A nanobody against ribosomal protein uL23

A phenylalanine at the end of a helix stood out in the site on large ribosomal subunit protein uL23 from Onion yellows phytoplasma. Nothing was measured at the bench: all structures and outcomes were computed.

Target: MNKYYDLVKAPIITELTNKLIERQNKYTFKVAKTANKVEIKKALESIFQVKVLSVNTRNVLPQFKRKGKFEGYTSGYKKAICKVAPGQKIEILANE

Starting nanobody: EVQLVESGGGLVQAGGSLRLSCVASGITLGDGIMAWYRQPPGNERDWVATIVRGYTFYADSVKGRFTVSRDNAKNTLYLQMNSLEPEDTATYYCWDGKYRIWGQGTLVTVSS

A model of the two together, with the target as the first chain:
Amino acid sequence: MNKYYDLVKAPIITELTNKLIERQNKYTFKVAKTANKVEIKKALESIFQVKVLSVNTRNVLPQFKRKGKFEGYTSGYKKAICKVAPGQKIEILANE
Amino acid sequence: EVQLVESGGGLVQAGGSLRLSCVASGITLGDGIMAWYRQPPGNERDWVATIVRGYTFYADSVKGRFTVSRDNAKNTLYLQMNSLEPEDTATYYCWDGKYRIWGQGTLVTVSS
Repeated sequence: MNKYYDLVKAPIITELTNKLIERQNKYTFKVAKTANKVEIKKALESIFQVKVLSVNTRNVLPQFKRKGKFEGYTSGYKKAICKVAPGQKIEILANE
Repeated sequence: EVQLVESGGGLVQAGGSLRLSCVASGITLGDGIMAWYRQPPGNERDWVATIVRGYTFYADSVKGRFTVSRDNAKNTLYLQMNSLEPEDTATYYCWDGKYRIWGQGTLVTVSS
């Protein structure tokens, strides 16, 4: 039903993505594989009430994973790296 | 003083349900970002769920089983946990992004 709700799946929170936030005000999200840059920009602006200046996307391939004695591949996903306007932020991380 | 206090943890059988509460004091909750994290015994703190302006986001491991919600009239953040599994055993923490504060945690133990 809500198109934008289904487009943005989750923030990607790693040491590298934290550095992108600190240095470039860029935020990284897992998004629907079918989402295009315009849809992602609109969705993030609606959800977080910020201006998004640019969106770069790339597909992340399935990765081999082991959980206990079970093995398998993750689903692939689309990653979006989104630059937010200067002076605005998305507080998505719990920092110490 | 600004505080977050979690409650609702306890011992539950696999397949069961619990509802965690996080009551804020010293502030009035709005539509800002809040989240739940959990720390399994002997492991790092993991992200579980986030709410902002009524939008919700979930870690893959809990999607479809957990629901985060906020009741501003009660100044409380909730986490409804259904179909609990032993790997959900952890101390669960509430986090507020505006004040960058944590609650003290509530322990959830899921027995098989």

Numbering ran sequentially along each chain, with no antibody scheme. The nanobody's CDR2 lay against that phenylalanine, the target's Phe48, while CDR1, CDR3 and the framework met the target's C-terminal loop. All edits were to the nanobody, with the starting design as the first lead.

Variant 1. Leucine went in place of Ile33 in CDR1, which touched the target's Glu91 and Ile92, and tryptophan in place of Val52 in CDR2, which touched its Phe48. With these edits, the nanobody was predicted to bind worse. No reliable pose emerged, perhaps because the large indole crowded the site.

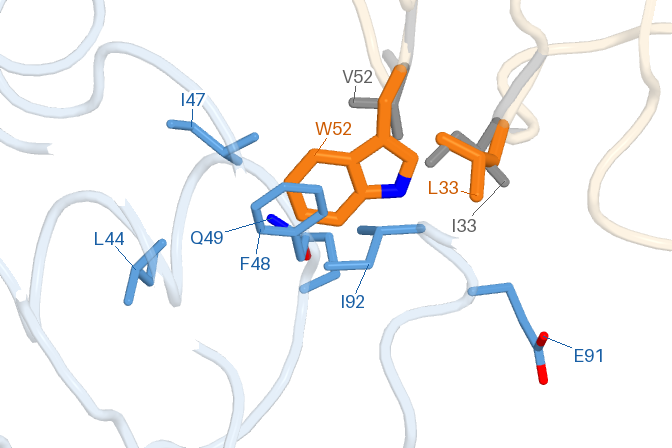
Leu33 and Trp52 overlaid on the earlier pose near the target's Phe48, Glu91 and Ile92, with old side chains gray, new ones orange and target residues blue. These views use one predicted model apiece and draw its polar contacts as dashes; the discussion ignores those that don't recur across predictions.

Variant 2. Glycine went in place of Arg53, which lay against the target's Gln49, and aspartate in place of Phe57, which covered its Val8, Ile47 and Phe48. This CDR2 variant was a worse predicted binder than the current lead. Its placement was uncertain, and a carboxylate probably suited that nonpolar patch poorly.

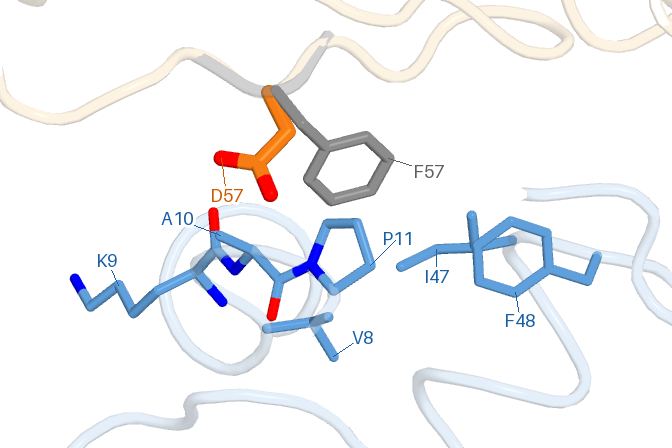
Aspartate in place of Phe57, overlaid on the earlier pose near the target's Val8, Ile47 and Phe48.

Variant 3. In CDR3, asparagine went in place of both Gly97, which grazed the target's Glu91, and Arg100, which formed a salt bridge with it. Looser binding was predicted. No dependable pose was found; a neutral amide could not replace the charge pairing, which may have contributed.

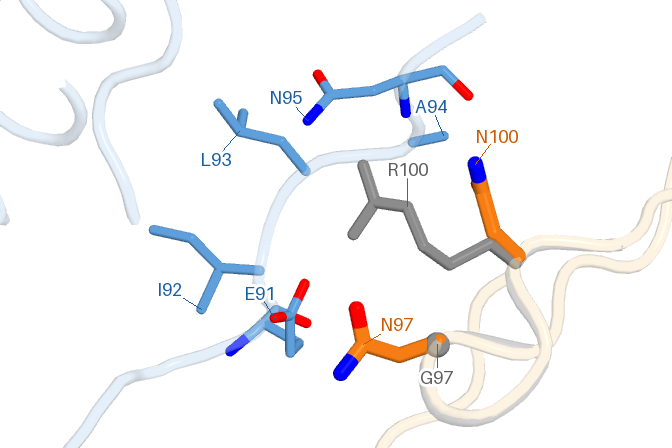
Asn97 and Asn100 overlaid on the earlier pose near the target's Glu91 to Asn95.

Variant 4. Leucine went in place of Phe57, on the nonpolar patch, and isoleucine in place of Trp95 in CDR3, which rested on the target's Ala94. Built from the current lead, this was the weaker binder in the prediction. The pose was unresolved, possibly because aliphatic side chains covered less surface than the rings.

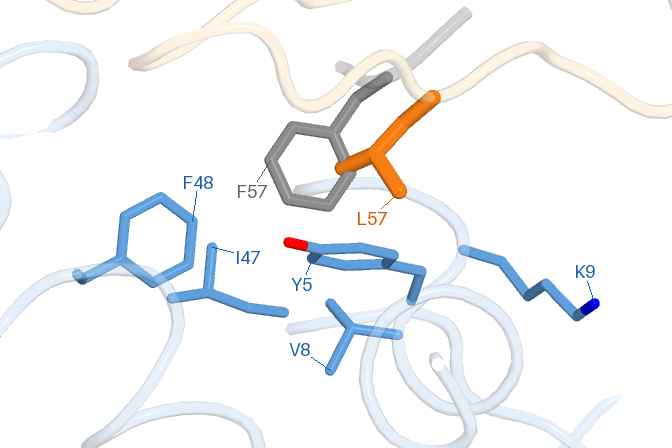
Leucine in place of Phe57, with the target's Val8, Ile47 and Phe48.

Variant 5. Lysine went in place of Arg53, beside the target's Gln49, and histidine in place of Trp95, over its Ala94. The nanobody was expected to bind worse with this pair. It had no trustworthy pose, suggesting that keeping a positive charge and a ring was not enough.

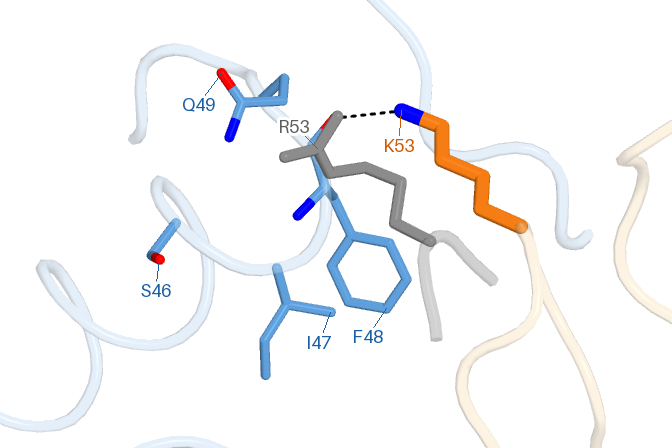
Lysine in place of Arg53, with the target's Ser46 to Gln49.

Variant 6. Serine went in place of Ile33, which touched the target's Glu91 and Ile92, and alanine in place of Gly97, which skimmed Glu91. This was a far better predicted binder and became the current lead. Ser33 hydrogen-bonded to the Glu91 backbone, and both new residues packed against that glutamate. The nanobody's Thr50 gained packing and a backbone hydrogen bond at the target's Ile92, and framework Trp47 reached its Leu93. Together, the edits seemed to seat the target's loop more closely.

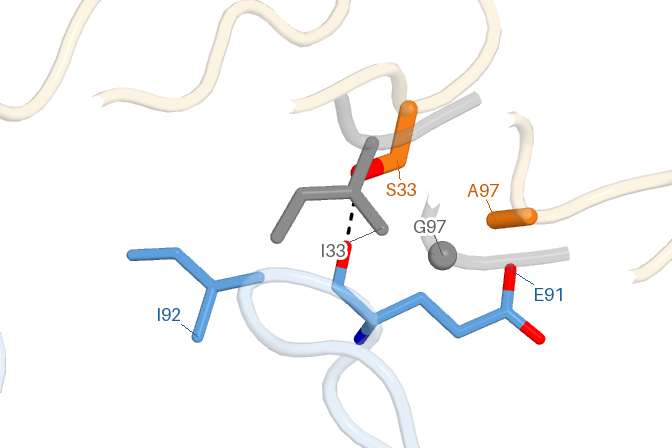
Ser33 and Ala97, with the target's Glu91 and Ile92.

Variant 7. Threonine went in place of Ser33 and glycine in place of Ala97, both neighbors of the target's Glu91. The prediction showed looser binding. Thr33 kept the hydrogen bond and packing, while Gly97 only brushed Glu91. The missing alanine methyl was a plausible cause, though threonine's extra bulk could also have mattered.

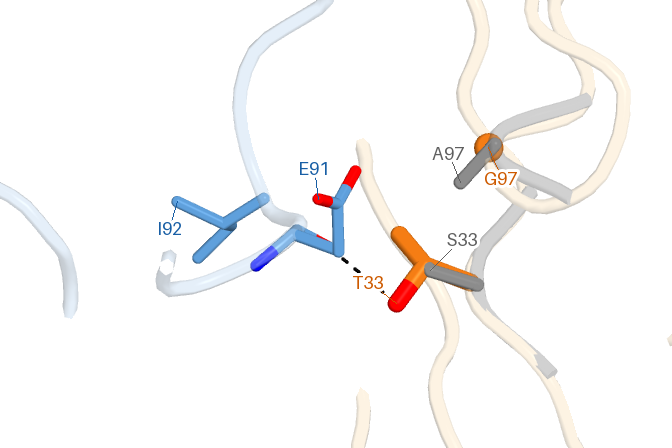
Thr33 and Gly97, with the target's Glu91 and Ile92.

Variant 8. Valine went in place of Ala35 in CDR1 and arginine in place of Lys98 in CDR3, where neither old residue steadily touched the target. This variant was modelled as the far stronger binder and became the current lead. Val35 lightly touched the target's Ile92 and Ala94, Arg98 made no lasting contact, and the nanobody's Trp95 lost a contact with the target's Leu93. These contacts did not explain the gain.

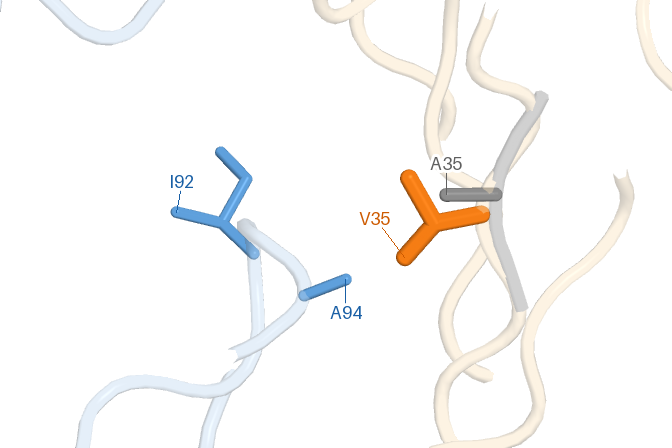
Valine in place of Ala35, with the target's Ile92 and Ala94.

Variant 9. Isoleucine went in place of Ser33, hydrogen-bonded to the target's Glu91. Arginine went in place of Tyr55 in CDR2, which bonded to the target's Met1 backbone and packed against Met1, Tyr5 and Ile47. So edited, the nanobody was predicted to bind far worse. No firm pose remained, perhaps because a hydroxyl was lost and a charge faced nonpolar residues.

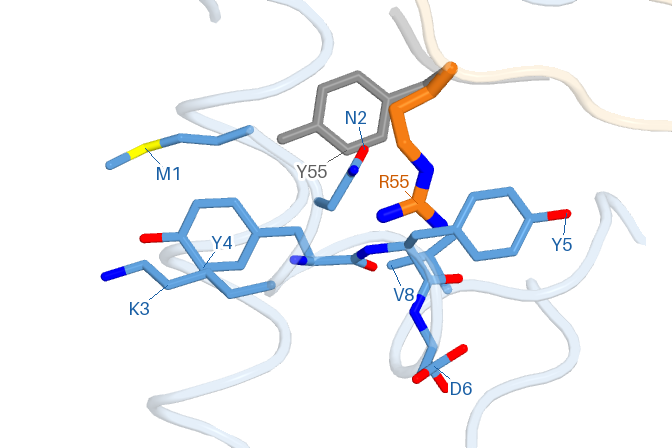
Arginine in place of Tyr55, overlaid on the earlier pose near the target's Met1 and Tyr5.

Variant 10. In CDR2, serine went in place of Thr50, which gripped the target's Ile92. Leucine went in place of Arg53, which now bonded to the target's Ser46 backbone besides touching Gln49. The result was a far worse predicted binder than the current lead. It could not be placed reliably; losing threonine's methyl or arginine's hydrogen bond may have been responsible.

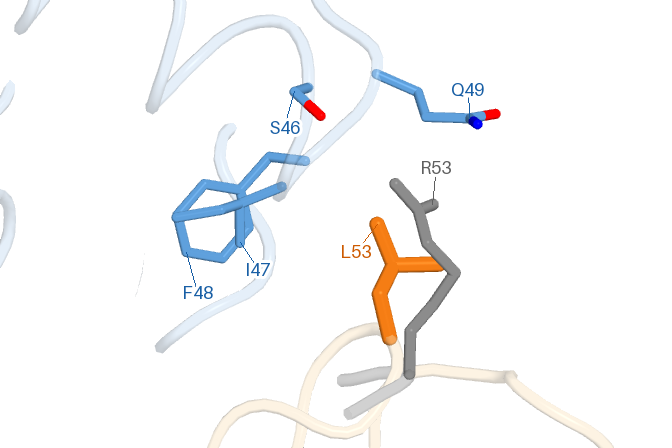
Leucine in place of Arg53, overlaid on the earlier pose near the target's Ser46 and Gln49.

Variant 11. Threonine went in place of Val35, which grazed the target's Ile92 and Ala94, and serine in place of Trp95, which covered Ala94. Much looser binding was computed. Thr35 bonded to the Ile92 backbone, but Thr50 lost its own bond there, Trp47 left the target's Leu93, and Ser95 scarcely reached Ala94. New contacts with the target's Tyr5 and Glu96 apparently did not compensate.

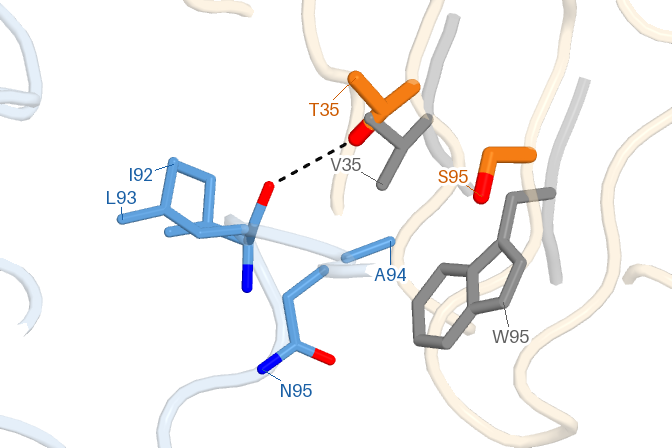
Thr35 and Ser95, with the target's Ile92 to Asn95.

Variant 12. Proline went in place of Gly54 in CDR2, which had no steady contact, and leucine in place of Phe57, which now touched the target's Ile92 as well as Val8, Ile47 and Phe48. Beside the current lead, this was the far weaker predicted binder. Its pose was uncertain; proline may have strained the loop while leucine underfilled the patch.

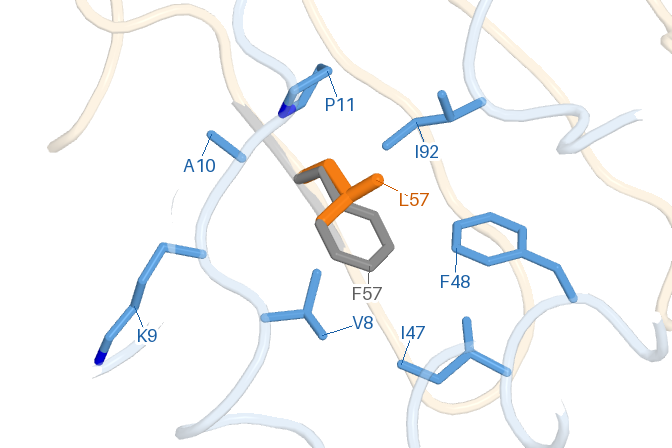
Leucine in place of Phe57, overlaid on the earlier pose near the target's Val8, Phe48 and Ile92.

Variant 13. Asparagine went in place of Thr50 and glutamate in place of Phe57, both packed against the target's Ile92. With these edits, the nanobody was expected to bind far worse. No credible pose appeared, and burying a charge among nonpolar side chains was a likely cost.

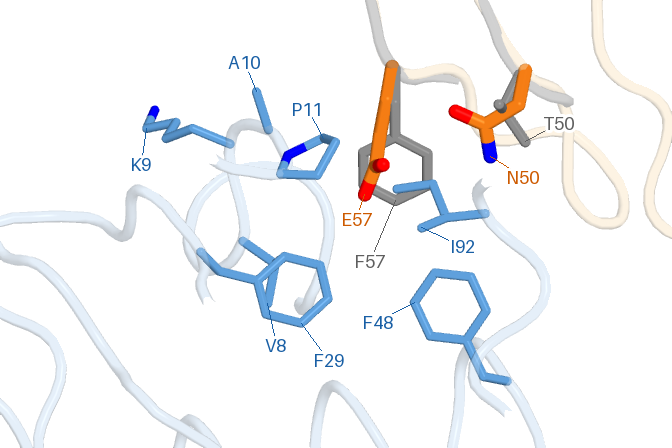
Asn50 and Glu57 overlaid on the earlier pose near the target's Val8, Phe48 and Ile92.

Variant 14. Threonine went in place of Ser33, beside the target's Glu91, and leucine in place of Tyr55, beside its Met1, Tyr5 and Ile47. This made a far worse predicted binder. Thr33 kept its hydrogen bond and also touched the target's Ile92. Leu55 packed against the target's Tyr5, Val8 and Ile47 but lost Met1, and Phe57 moved off Ile47 toward the target's Lys9 and Ala10. CDR2 seemed to have slipped.

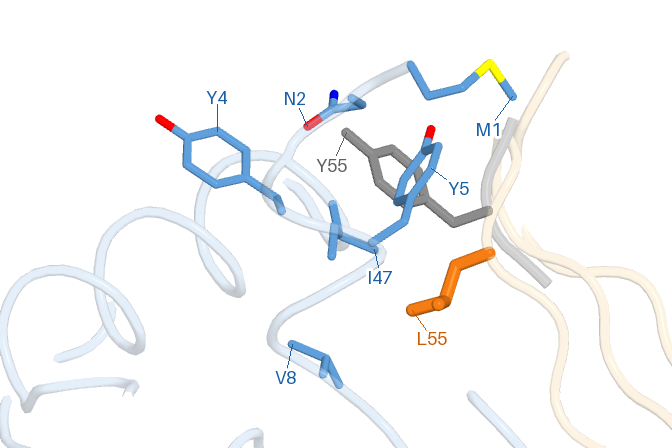
Leucine in place of Tyr55, with the target's Met1, Tyr5, Val8 and Ile47.

Variant 15. Isoleucine went in place of Phe57, on the nonpolar patch, and phenylalanine in place of Trp95, on the target's Ala94. Modelling gave much looser binding. Phe95 still covered Ala94, but Ile57 touched only the target's Pro11. Leaving the patch probably outweighed Tyr55's new contacts with the target's Val8 and the relief of a like-charge approach between Arg100 and the target's Lys89.

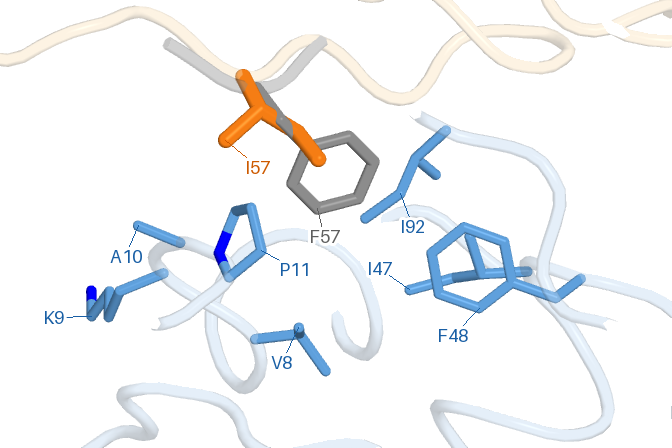
Isoleucine in place of Phe57, with the target's Val8, Pro11, Ile47 and Phe48.

Variant 16. Arginine went in place of Ser33, at the target's Glu91, and leucine in place of Phe57, on the nonpolar patch. Built from the current lead, it was predicted to be the far weaker binder. No settled pose resulted. Arginine may have been too long to benefit from the nearby acid, though the missing ring offered another explanation.

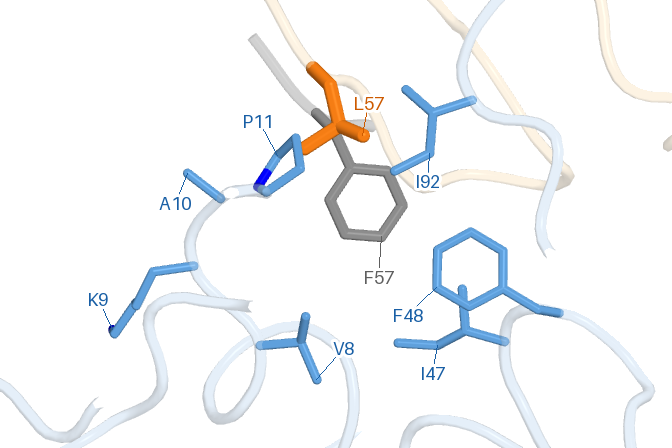
Leucine in place of Phe57, overlaid on the earlier pose near the target's Val8, Ile47 and Phe48.

Variant 17. Isoleucine went in place of Thr50, bonded to the target's Ile92, and alanine in place of Trp95, over its Ala94. The nanobody was then predicted to bind far worse. Ile50 packed against the target's Pro11, Ile92 and Leu93 without the hydrogen bond. Ala95 hardly met Ala94, and framework Tyr37 lost its packing there. Fresh contacts with Ile92 and Leu93 apparently could not offset these losses.

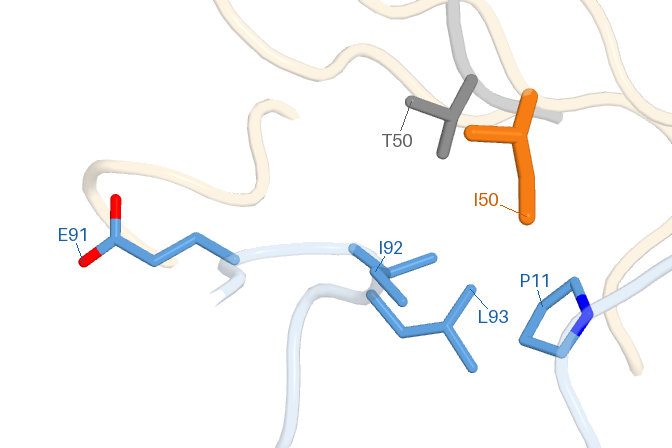
Isoleucine in place of Thr50, with the target's Pro11, Ile92 and Leu93.

Variant 18. Glycine went in place of Ser33, bonded to the target's Glu91, and alanine in place of Gly54, which lacked a steady contact. This was a far worse computed binder than the current lead. Its placement was unreliable, possibly through the lost hydroxyl or a less flexible CDR2 backbone.

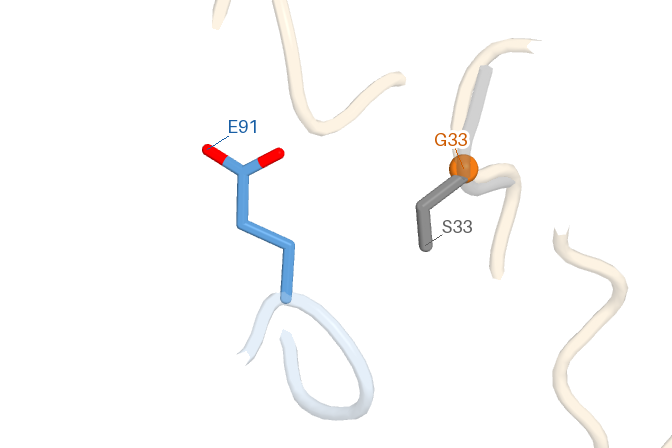
Glycine in place of Ser33, overlaid on the earlier pose near the target's Glu91.

Variant 8 was the best design, carrying Ser33, Val35, Ala97 and Arg98. It was predicted to bind far better than the start, with a moderately confident interface.

Final nanobody: EVQLVESGGGLVQAGGSLRLSCVASGITLGDGSMVWYRQPPGNERDWVATIVRGYTFYADSVKGRFTVSRDNAKNTLYLQMNSLEPEDTATYYCWDARYRIWGQGTLVTVSS

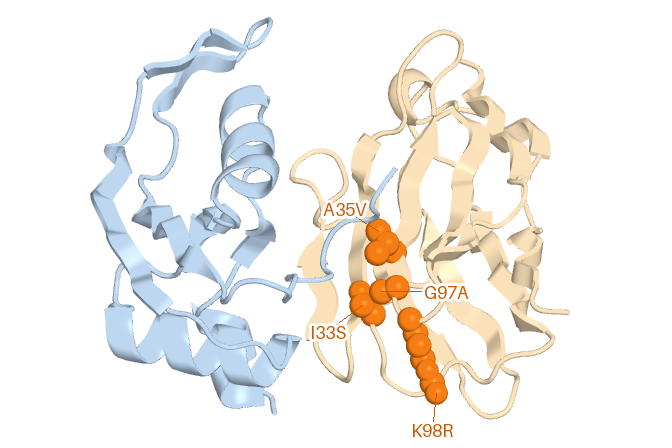
The final complex, with the target pale blue, the nanobody pale orange and side chains differing from the start as orange spheres.

Because edits came in pairs, each position's preference remained an inference. Along the target's C-terminal loop, the predictions favored small side chains and hydrogen bonds to the backbone: Ser33 and Ala97 at Glu91, and Thr50 at Ile92. They favored aromatic cover for the target's Ala94 from Trp95, Tyr37 and Trp102, with Trp47 on its Pro11, Ile13 and Leu93. Val35 and Arg98 helped as a pair, for unclear reasons.

On the helical side, the predictions favored Phe57 over the target's Val8, Ile47 and Phe48, Tyr55 at its N-terminus, compact Val52 against Phe48, and Arg53 reaching its Ser46 backbone. They argued against charges on the nonpolar patch, smaller replacements for Tyr55, Phe57 or Trp95, bulk at position 33, and giving up the hydroxyl at 33 or 50.